The target was the bifunctional adenosylcobalamin biosynthesis protein from Halomonas.

Target sequence: MIAFVSGGARSGKSAVAEALARAWRAPGPGGLVYLATARVADDEMAARVARHRRERGEDWVTLEAPLDLAGALAGVEAGSSVLLDCLTLWASQVLFEAGLAEADGEARLQRLVETARRRDIALVVVSNDLNEDLPPRDRLVWRYLAFLQGLHRQLARQADRVIEVVAGQPIDWKGERP

Starting minibinder: MKTSFEKYYAEVVFLSYKELAKLAKELKKKAKSGDPEAKTQLEVVEFLMFIMEGDDDFEKDYQ

All structures and effects on binding were predicted by computer rather than measured.

The thing to know about the first round, p.Tyr9Arg, p.Phe47Glu and p.Asp61Gln, was that it greatly weakened predicted binding. No reliable pose emerged. Binder Tyr9 and Phe47 had both rested against target Ser92 and Phe96, while binder Asp61 had formed salt bridges with target Arg48 and Arg51. Placing two charges on a largely nonpolar surface probably hurt, although the changes were not tested separately.

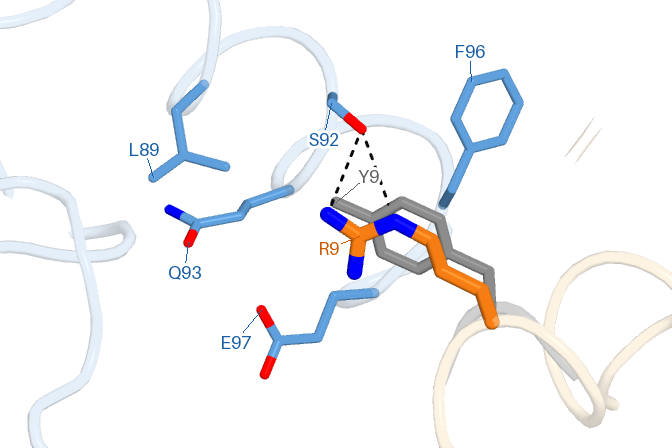
The p.Tyr9Arg change, with the old side chain gray, the new one orange, and target residues including Ser92, Phe96 and Glu97 blue. These views use one predicted model apiece and draw its polar contacts as dashes; a bond that most other predictions lack is treated as absent in the text.

Round two concerned p.Glu19Leu, p.Phe47Tyr and p.Phe50Glu: predicted binding worsened sharply, and the binder could not be placed with confidence. Binder Phe50 had lain against target Leu130, Asp133 and Leu134, unpromising neighbours for a carboxylate. The added hydroxyl at binder position 47 may also have been hard to bury. The starting sequence remained the working design.

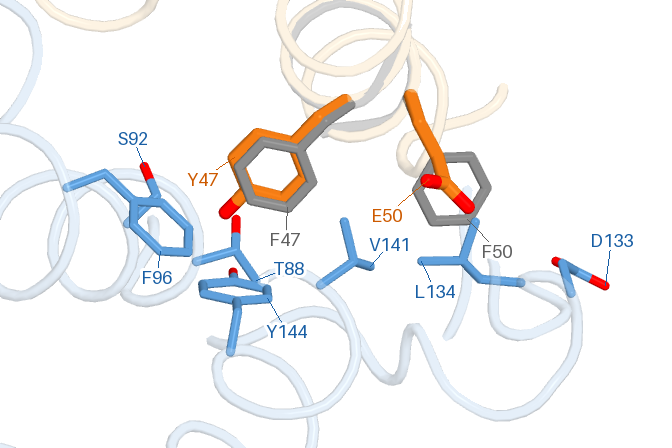
The p.Phe47Tyr and p.Phe50Glu changes, laid onto the earlier pose, near target Phe96, Asp133, Leu134 and Tyr144.

When p.Phe14Gly, p.Lys18Arg and p.Asp61Tyr were introduced, the prediction was tighter binding. Binder Phe14 had leaned on target Ala41, whereas Gly14 made a backbone-to-backbone hydrogen bond with it, and binder Leu15 and Ser16 gained contacts with target Asp42. Glycine's flexibility may have let the loop settle closer. Binder Arg18 formed a salt bridge with target Glu44, which lysine had only grazed. Binder Tyr61 gave up the aspartate's salt bridges but lay against target Arg48, Arg51 and His52. All three changes entered the working design.

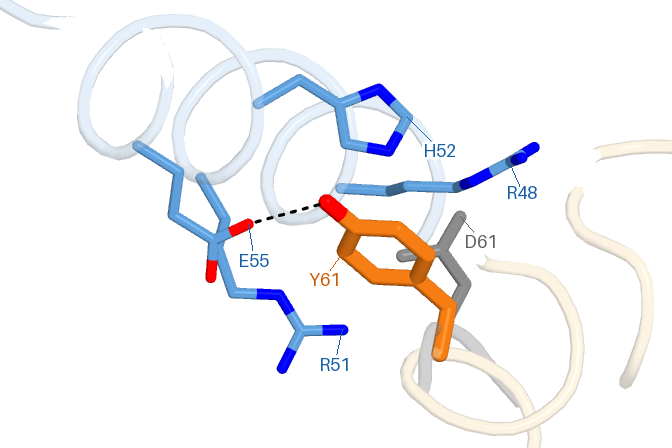
The p.Asp61Tyr change beside target Arg48, Arg51, His52 and Glu55.

The point to note about p.Glu6Gln with p.Tyr61Asp was that the pair left predicted binding about the same. Binder Gln6 touched target Phe96 as glutamate had. The restored binder Asp61 lost the tyrosine's contacts and merely brushed target Glu44, suggesting that the previous gain owed more to positions 14 and 18. Neither change was kept.

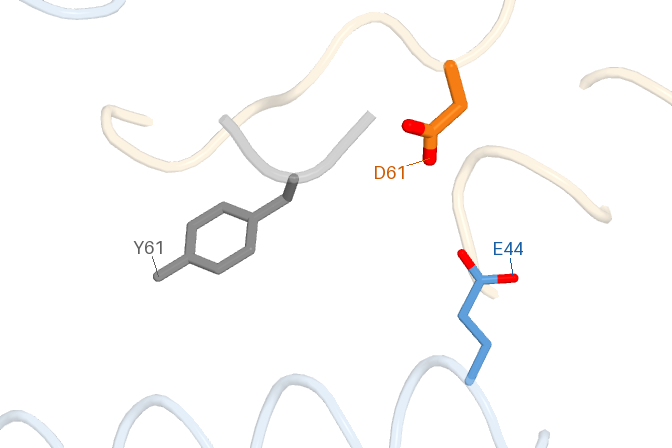
The p.Tyr61Asp change near target Glu44, with the old binder laid onto the new pose.

Next came p.Glu43Trp, p.Asp56Asn and p.Tyr61Asp: modelled binding worsened. Binder Asp56 had hydrogen-bonded to the target backbone from Arg10 through Ser14 and paired with target Lys13, but Asn56 scarcely reached this loop. Such a cradle of backbone amides suits an anion, so removing the charge was a likely cause. Binder Trp43 traded a salt bridge with target Arg137 for nonpolar contacts, and binder Asp61 paired with target Arg48 and Arg51, without rescuing the variant.

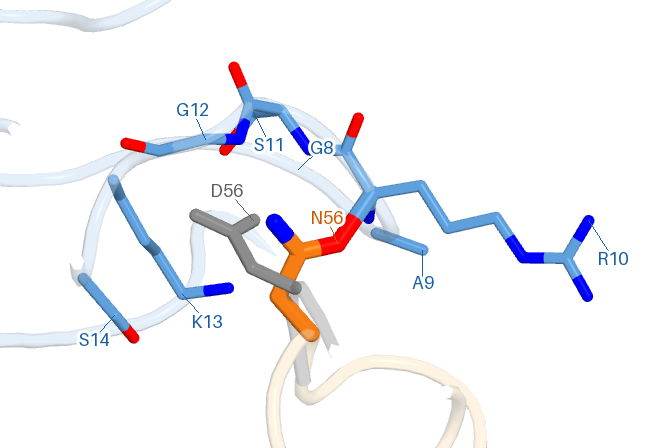
The p.Asp56Asn change beside target residues Gly8 through Ser14.

With p.Glu6Asn, p.Glu43Tyr and p.Glu59Gln introduced, the computed result was much looser binding. Binder Glu43 and Glu59 had formed salt bridges with target Arg137 and Arg10, respectively, which their neutral replacements could not maintain. Binder Asn6 still touched target Phe96, but binder Lys2 lost its hydrogen bond to the backbone of target Glu97. These polar losses may have contributed, though they did not clearly explain so large a drop.

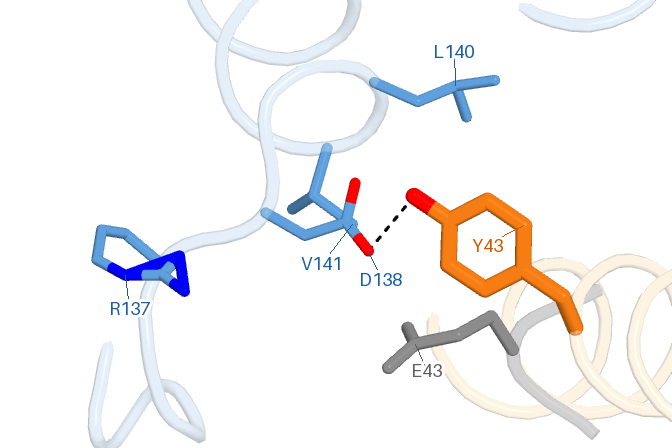
The p.Glu43Tyr change near target Arg137, Asp138, Leu140 and Val141.

The main finding for p.Glu6Trp with p.Glu59Pro was a far weaker predicted interaction. There was no dependable pose to interpret. Proline could not preserve the salt bridge from binder Glu59 to target Arg10 and may have constrained the binder's loop, while tryptophan may have been too bulky where binder Glu6 had met target Phe96.

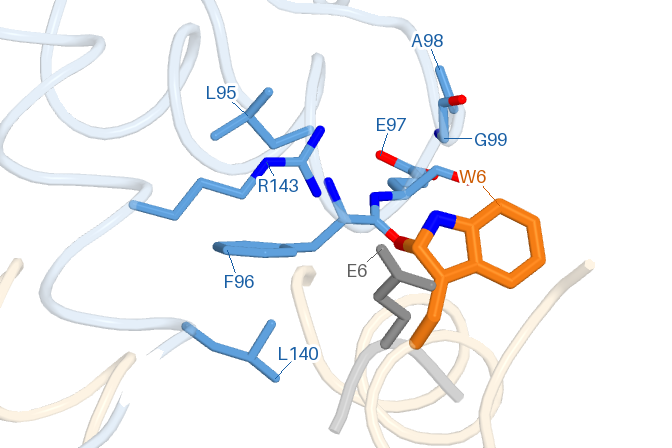
The p.Glu6Trp change near target Phe96, Glu97, Leu140 and Arg143.

It was p.Thr3Ala and p.Phe5Leu that were examined in round eight: predicted binding declined. Binder position 3 had little contact to lose, but binder Phe5 had fitted against target Phe96, Leu140 and Val141. Leu5 met target Asp138 and Leu140 in a shifted pose, and binder Tyr9 lost its hydrogen bond to target Ser92. The phenyl ring had probably helped to seat the binder's first helix.

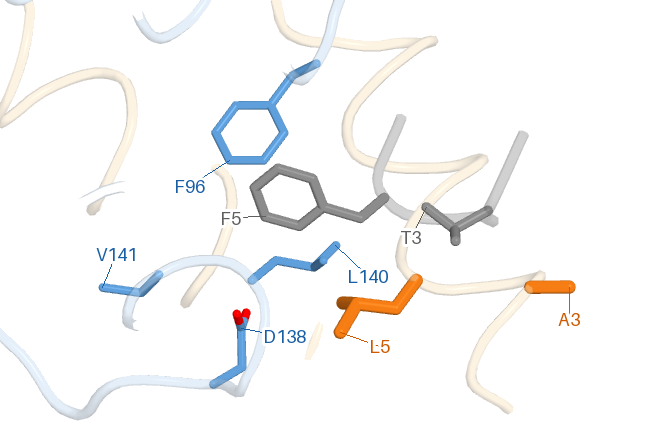
The p.Phe5Leu and p.Thr3Ala changes with target Phe96, Asp138, Leu140 and Val141.

Introducing p.Phe5Lys and p.Glu19Asp gave much looser predicted binding, with no trustworthy placement of the binder. Binder Glu19 had only skimmed target Asp42, so the likelier cause was the lysine, which put a charge where binder Phe5 had covered a hydrophobic patch.

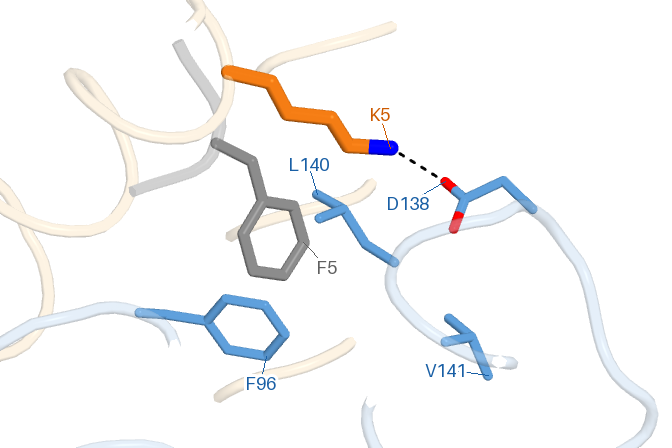
The p.Phe5Lys change near target Phe96, Asp138, Leu140 and Val141.

The thing to know about p.Glu6Leu, p.Glu43Leu and p.Phe47Tyr was that together they severely weakened the modelled interaction. The pose was uncertain. Leucine could not reproduce the salt bridge from binder Glu43 to target Arg137. Tyrosine at binder position 47 had now appeared in two large losses, consistent with a hydroxyl fitting poorly among target Phe96, Val141 and Tyr144, although neither round isolated it.

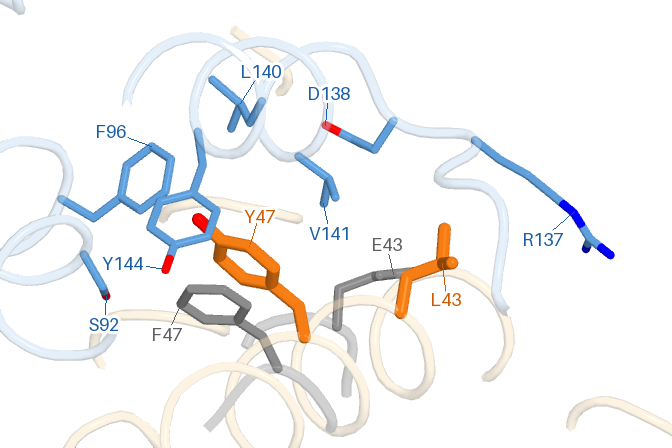
The p.Phe47Tyr and p.Glu43Leu changes near target Phe96, Arg137, Asp138, Val141 and Tyr144.

Round eleven concerned p.Lys2Arg, p.Glu19Lys and p.Lys60Tyr: predicted binding improved. Binder Arg2 kept the lysine's hydrogen bond to the backbone of target Glu97. Binder Tyr60 lost a salt bridge with target Glu55 and found no lasting partner. Binder Lys19, however, settled against target Asp42, so reversing the charge beside this acidic residue was a plausible source of the gain. Binder Asp55 also gained a hydrogen bond to target Asn128. All three changes were carried forward.

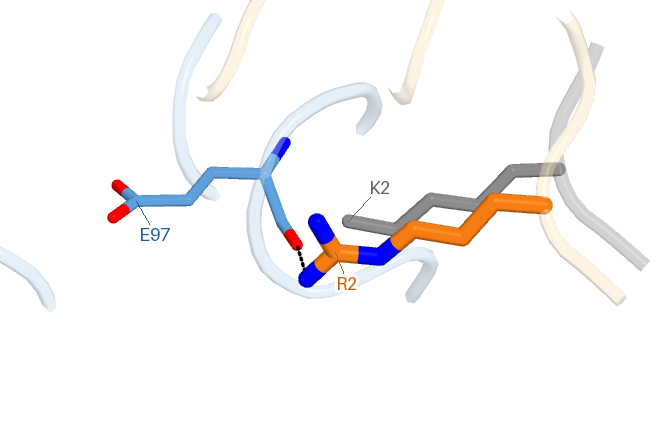
The p.Lys2Arg change beside target Glu97.

When p.Phe47Leu and p.Phe50Trp were introduced, computed binding tightened. Binder Leu47 retained contact with target Phe96 and Tyr144 while giving up Ser92 and Val141. Binder Phe50 had by then touched only target Leu130, whereas Trp50 spread across target Leu130, Asn131, Leu134 and Leu145 and hydrogen-bonded to the Asn131 backbone. Binder Glu46 gained a salt bridge with target Arg137, and binder Ile51 reached target Leu89 and Asn128. Pairing a smaller side chain with a larger one may have seated the third helix better. Both joined the working design.

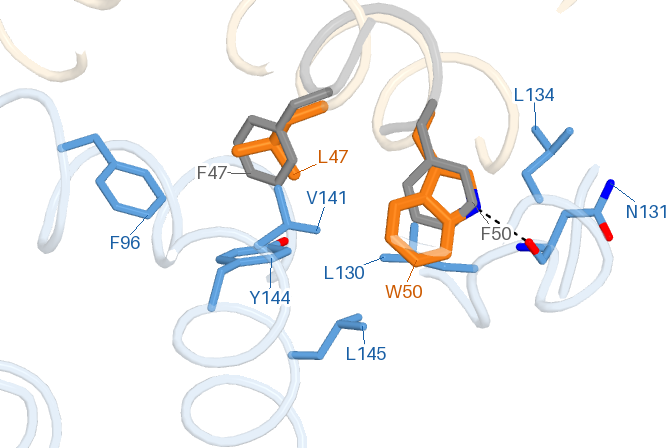
The p.Phe50Trp and p.Phe47Leu changes among target Phe96, Leu130, Asn131, Leu134, Tyr144 and Leu145.

The point to note about p.Glu6Leu, p.Glu43Ala and p.Trp50Lys was that predicted binding held roughly steady. Binder Leu6 and Ala43 still touched target Phe96 and Asp138, respectively, but binder Lys50 lost nearly all the tryptophan's contacts. New contacts from binder Phe5 to target Asp138 and Val141 may have compensated. The result cautioned against crediting tryptophan alone for the preceding gain, and the working design stayed as it was.

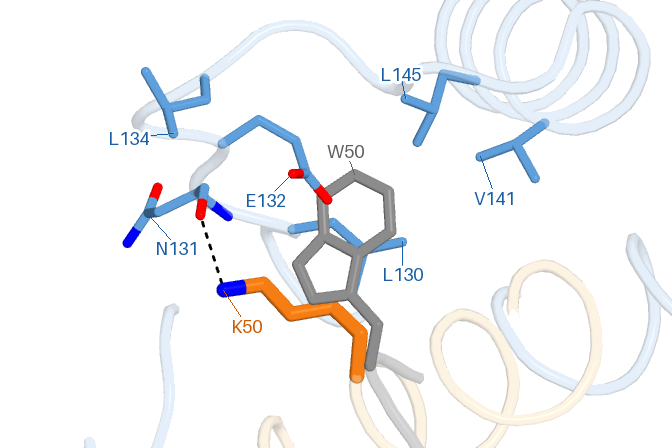
The p.Trp50Lys change near target Leu130, Asn131, Leu134 and Leu145.

Next came p.Leu47Arg, p.Glu53Asp and p.Glu59Asp: modelled binding worsened greatly. Binder Arg47 left target Tyr144 and paired with target Asp138, binder Asp59 paired with target Arg48 and Arg51, and binder position 53 remained peripheral. The pose shifted, costing binder Tyr9 contacts with target Ser92 and Gln93. A charge at position 47 probably disturbed the hydrophobic centre of the interface more than the new salt bridges could repay.

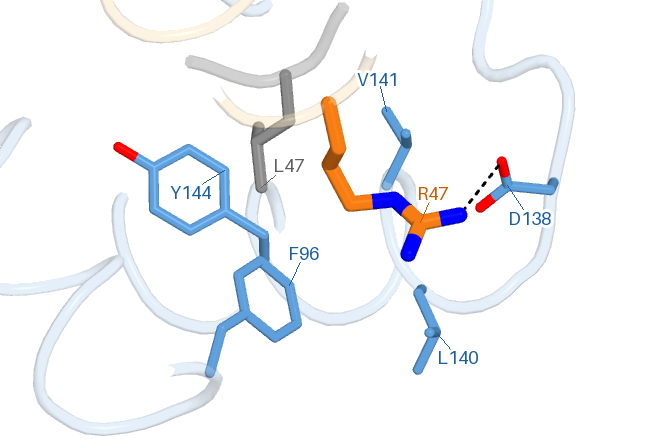
The p.Leu47Arg change near target Phe96, Asp138, Val141 and Tyr144.

Introducing p.Glu6Asp, p.Ser16Arg and p.Leu42Tyr gave looser predicted binding. Binder Asp6 stayed against target Phe96, and binder position 42 had little contact before or after. Binder Ser16 had hydrogen-bonded to target Asp42; Arg16 instead paired with target Glu44 but approached the like-charged target Arg48. Binder Gly14 and Leu15 lost their hold on target Ala41, suggesting that the long side chain dislodged the loop.

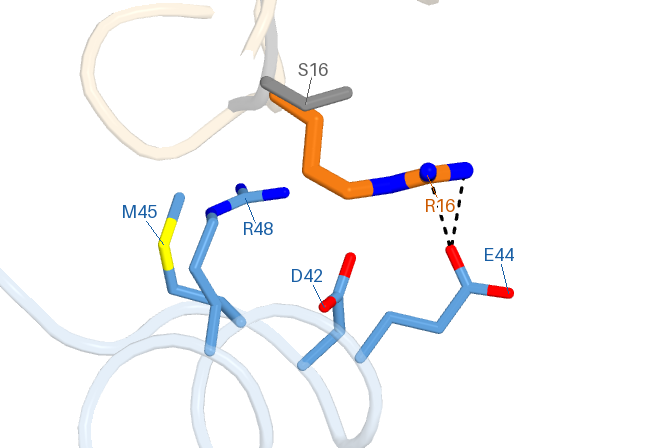
The p.Ser16Arg change beside target Asp42, Glu44, Met45 and Arg48.

The main finding for p.Val13Arg, p.Leu15Met and p.Asp57Asn was a weaker predicted interaction. Binder Arg13 gained a salt bridge with target Glu97 but brought positive charge near target Arg39, where valine had rested. Binder Met15 only brushed target Ala41 and Asp42, against which leucine had fitted. Binder Asn57 kept touching target His52 but lost the aspartate's salt bridges with target Arg48 and Arg51. Any of the three could have contributed.

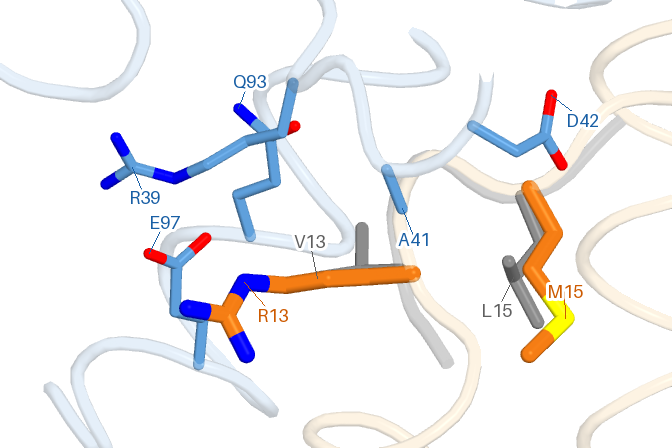
The p.Val13Arg and p.Leu15Met changes near target Arg39, Ala41, Asp42 and Glu97.

It was p.Tyr9Met and p.Ser16Arg that were examined in round seventeen: predicted binding fell steeply. Binder Tyr9 had hydrogen-bonded to target Ser92 and the Gln93 backbone, whereas Met9, lacking a hydroxyl, kept only the contact with target Phe96. Binder Arg16 again approached target Arg48, the bond from binder Gly14 to target Ala41 disappeared, and the pose shifted. The drop exceeded that of the earlier Arg16 variant, suggesting an added cost for losing the tyrosine.

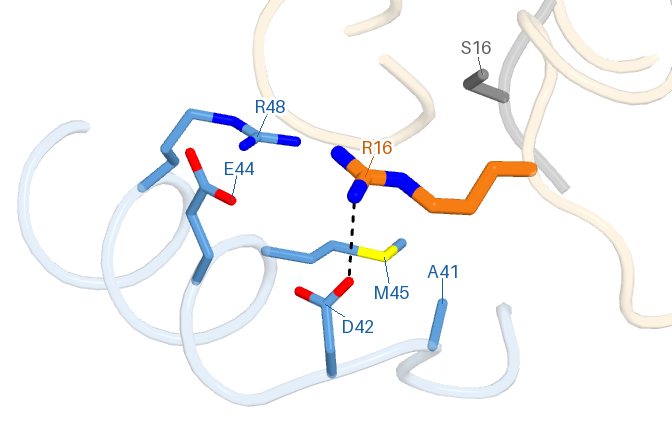
The p.Ser16Arg change with target Ala41, Asp42, Glu44, Met45 and Arg48.

The best design overall was the working design from round twelve, predicted to bind far better than the start and modelled with a confident interface. It carried p.Lys2Arg, p.Phe14Gly, p.Lys18Arg, p.Glu19Lys, p.Phe47Leu, p.Phe50Trp, p.Lys60Tyr and p.Asp61Tyr.

Final sequence: MRTSFEKYYAEVVGLSYRKLAKLAKELKKKAKSGDPEAKTQLEVVELLMWIMEGDDDFEYYYQ

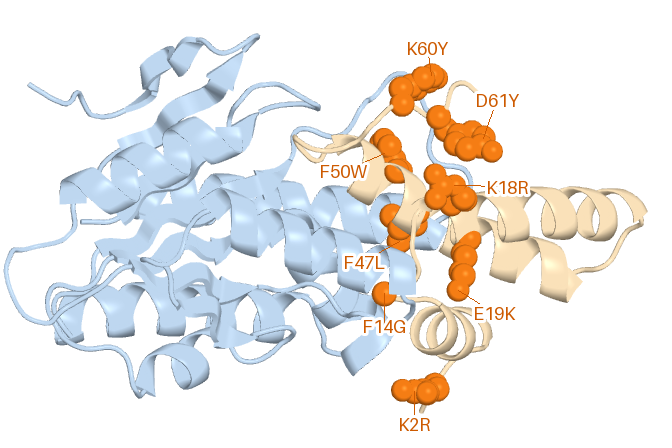
The whole final complex, with the target pale blue, the binder pale orange, and side chains that differ from the start as orange spheres.

Although every round combined several changes, the predictions broadly favored covering the target's nonpolar surface around Phe96, Leu140 and Tyr144 with binder Phe5, a hydrogen-bonding Tyr9, and leucine or phenylalanine at position 47. Tryptophan at binder position 50 filled the neighbouring leucine-rich patch, though one variant tolerated lysine there. Along target Ala41 to Glu44, they favored a close-fitting binder loop of Gly14, Leu15 and Ser16, followed by positive side chains at 18 and 19. They also favored binder aspartates at 56, for the target's backbone cradle around Lys13, and at 57, for target Arg48 and Arg51.

The predictions argued against shrinking or charging binder Phe5, replacing Tyr9, placing a charge or hydroxyl at position 47, putting arginine at 13 or 16 near the target's own arginines, and neutralizing Asp56 or Asp57. New salt bridges did not rescue predicted binding when these anchoring contacts were disturbed.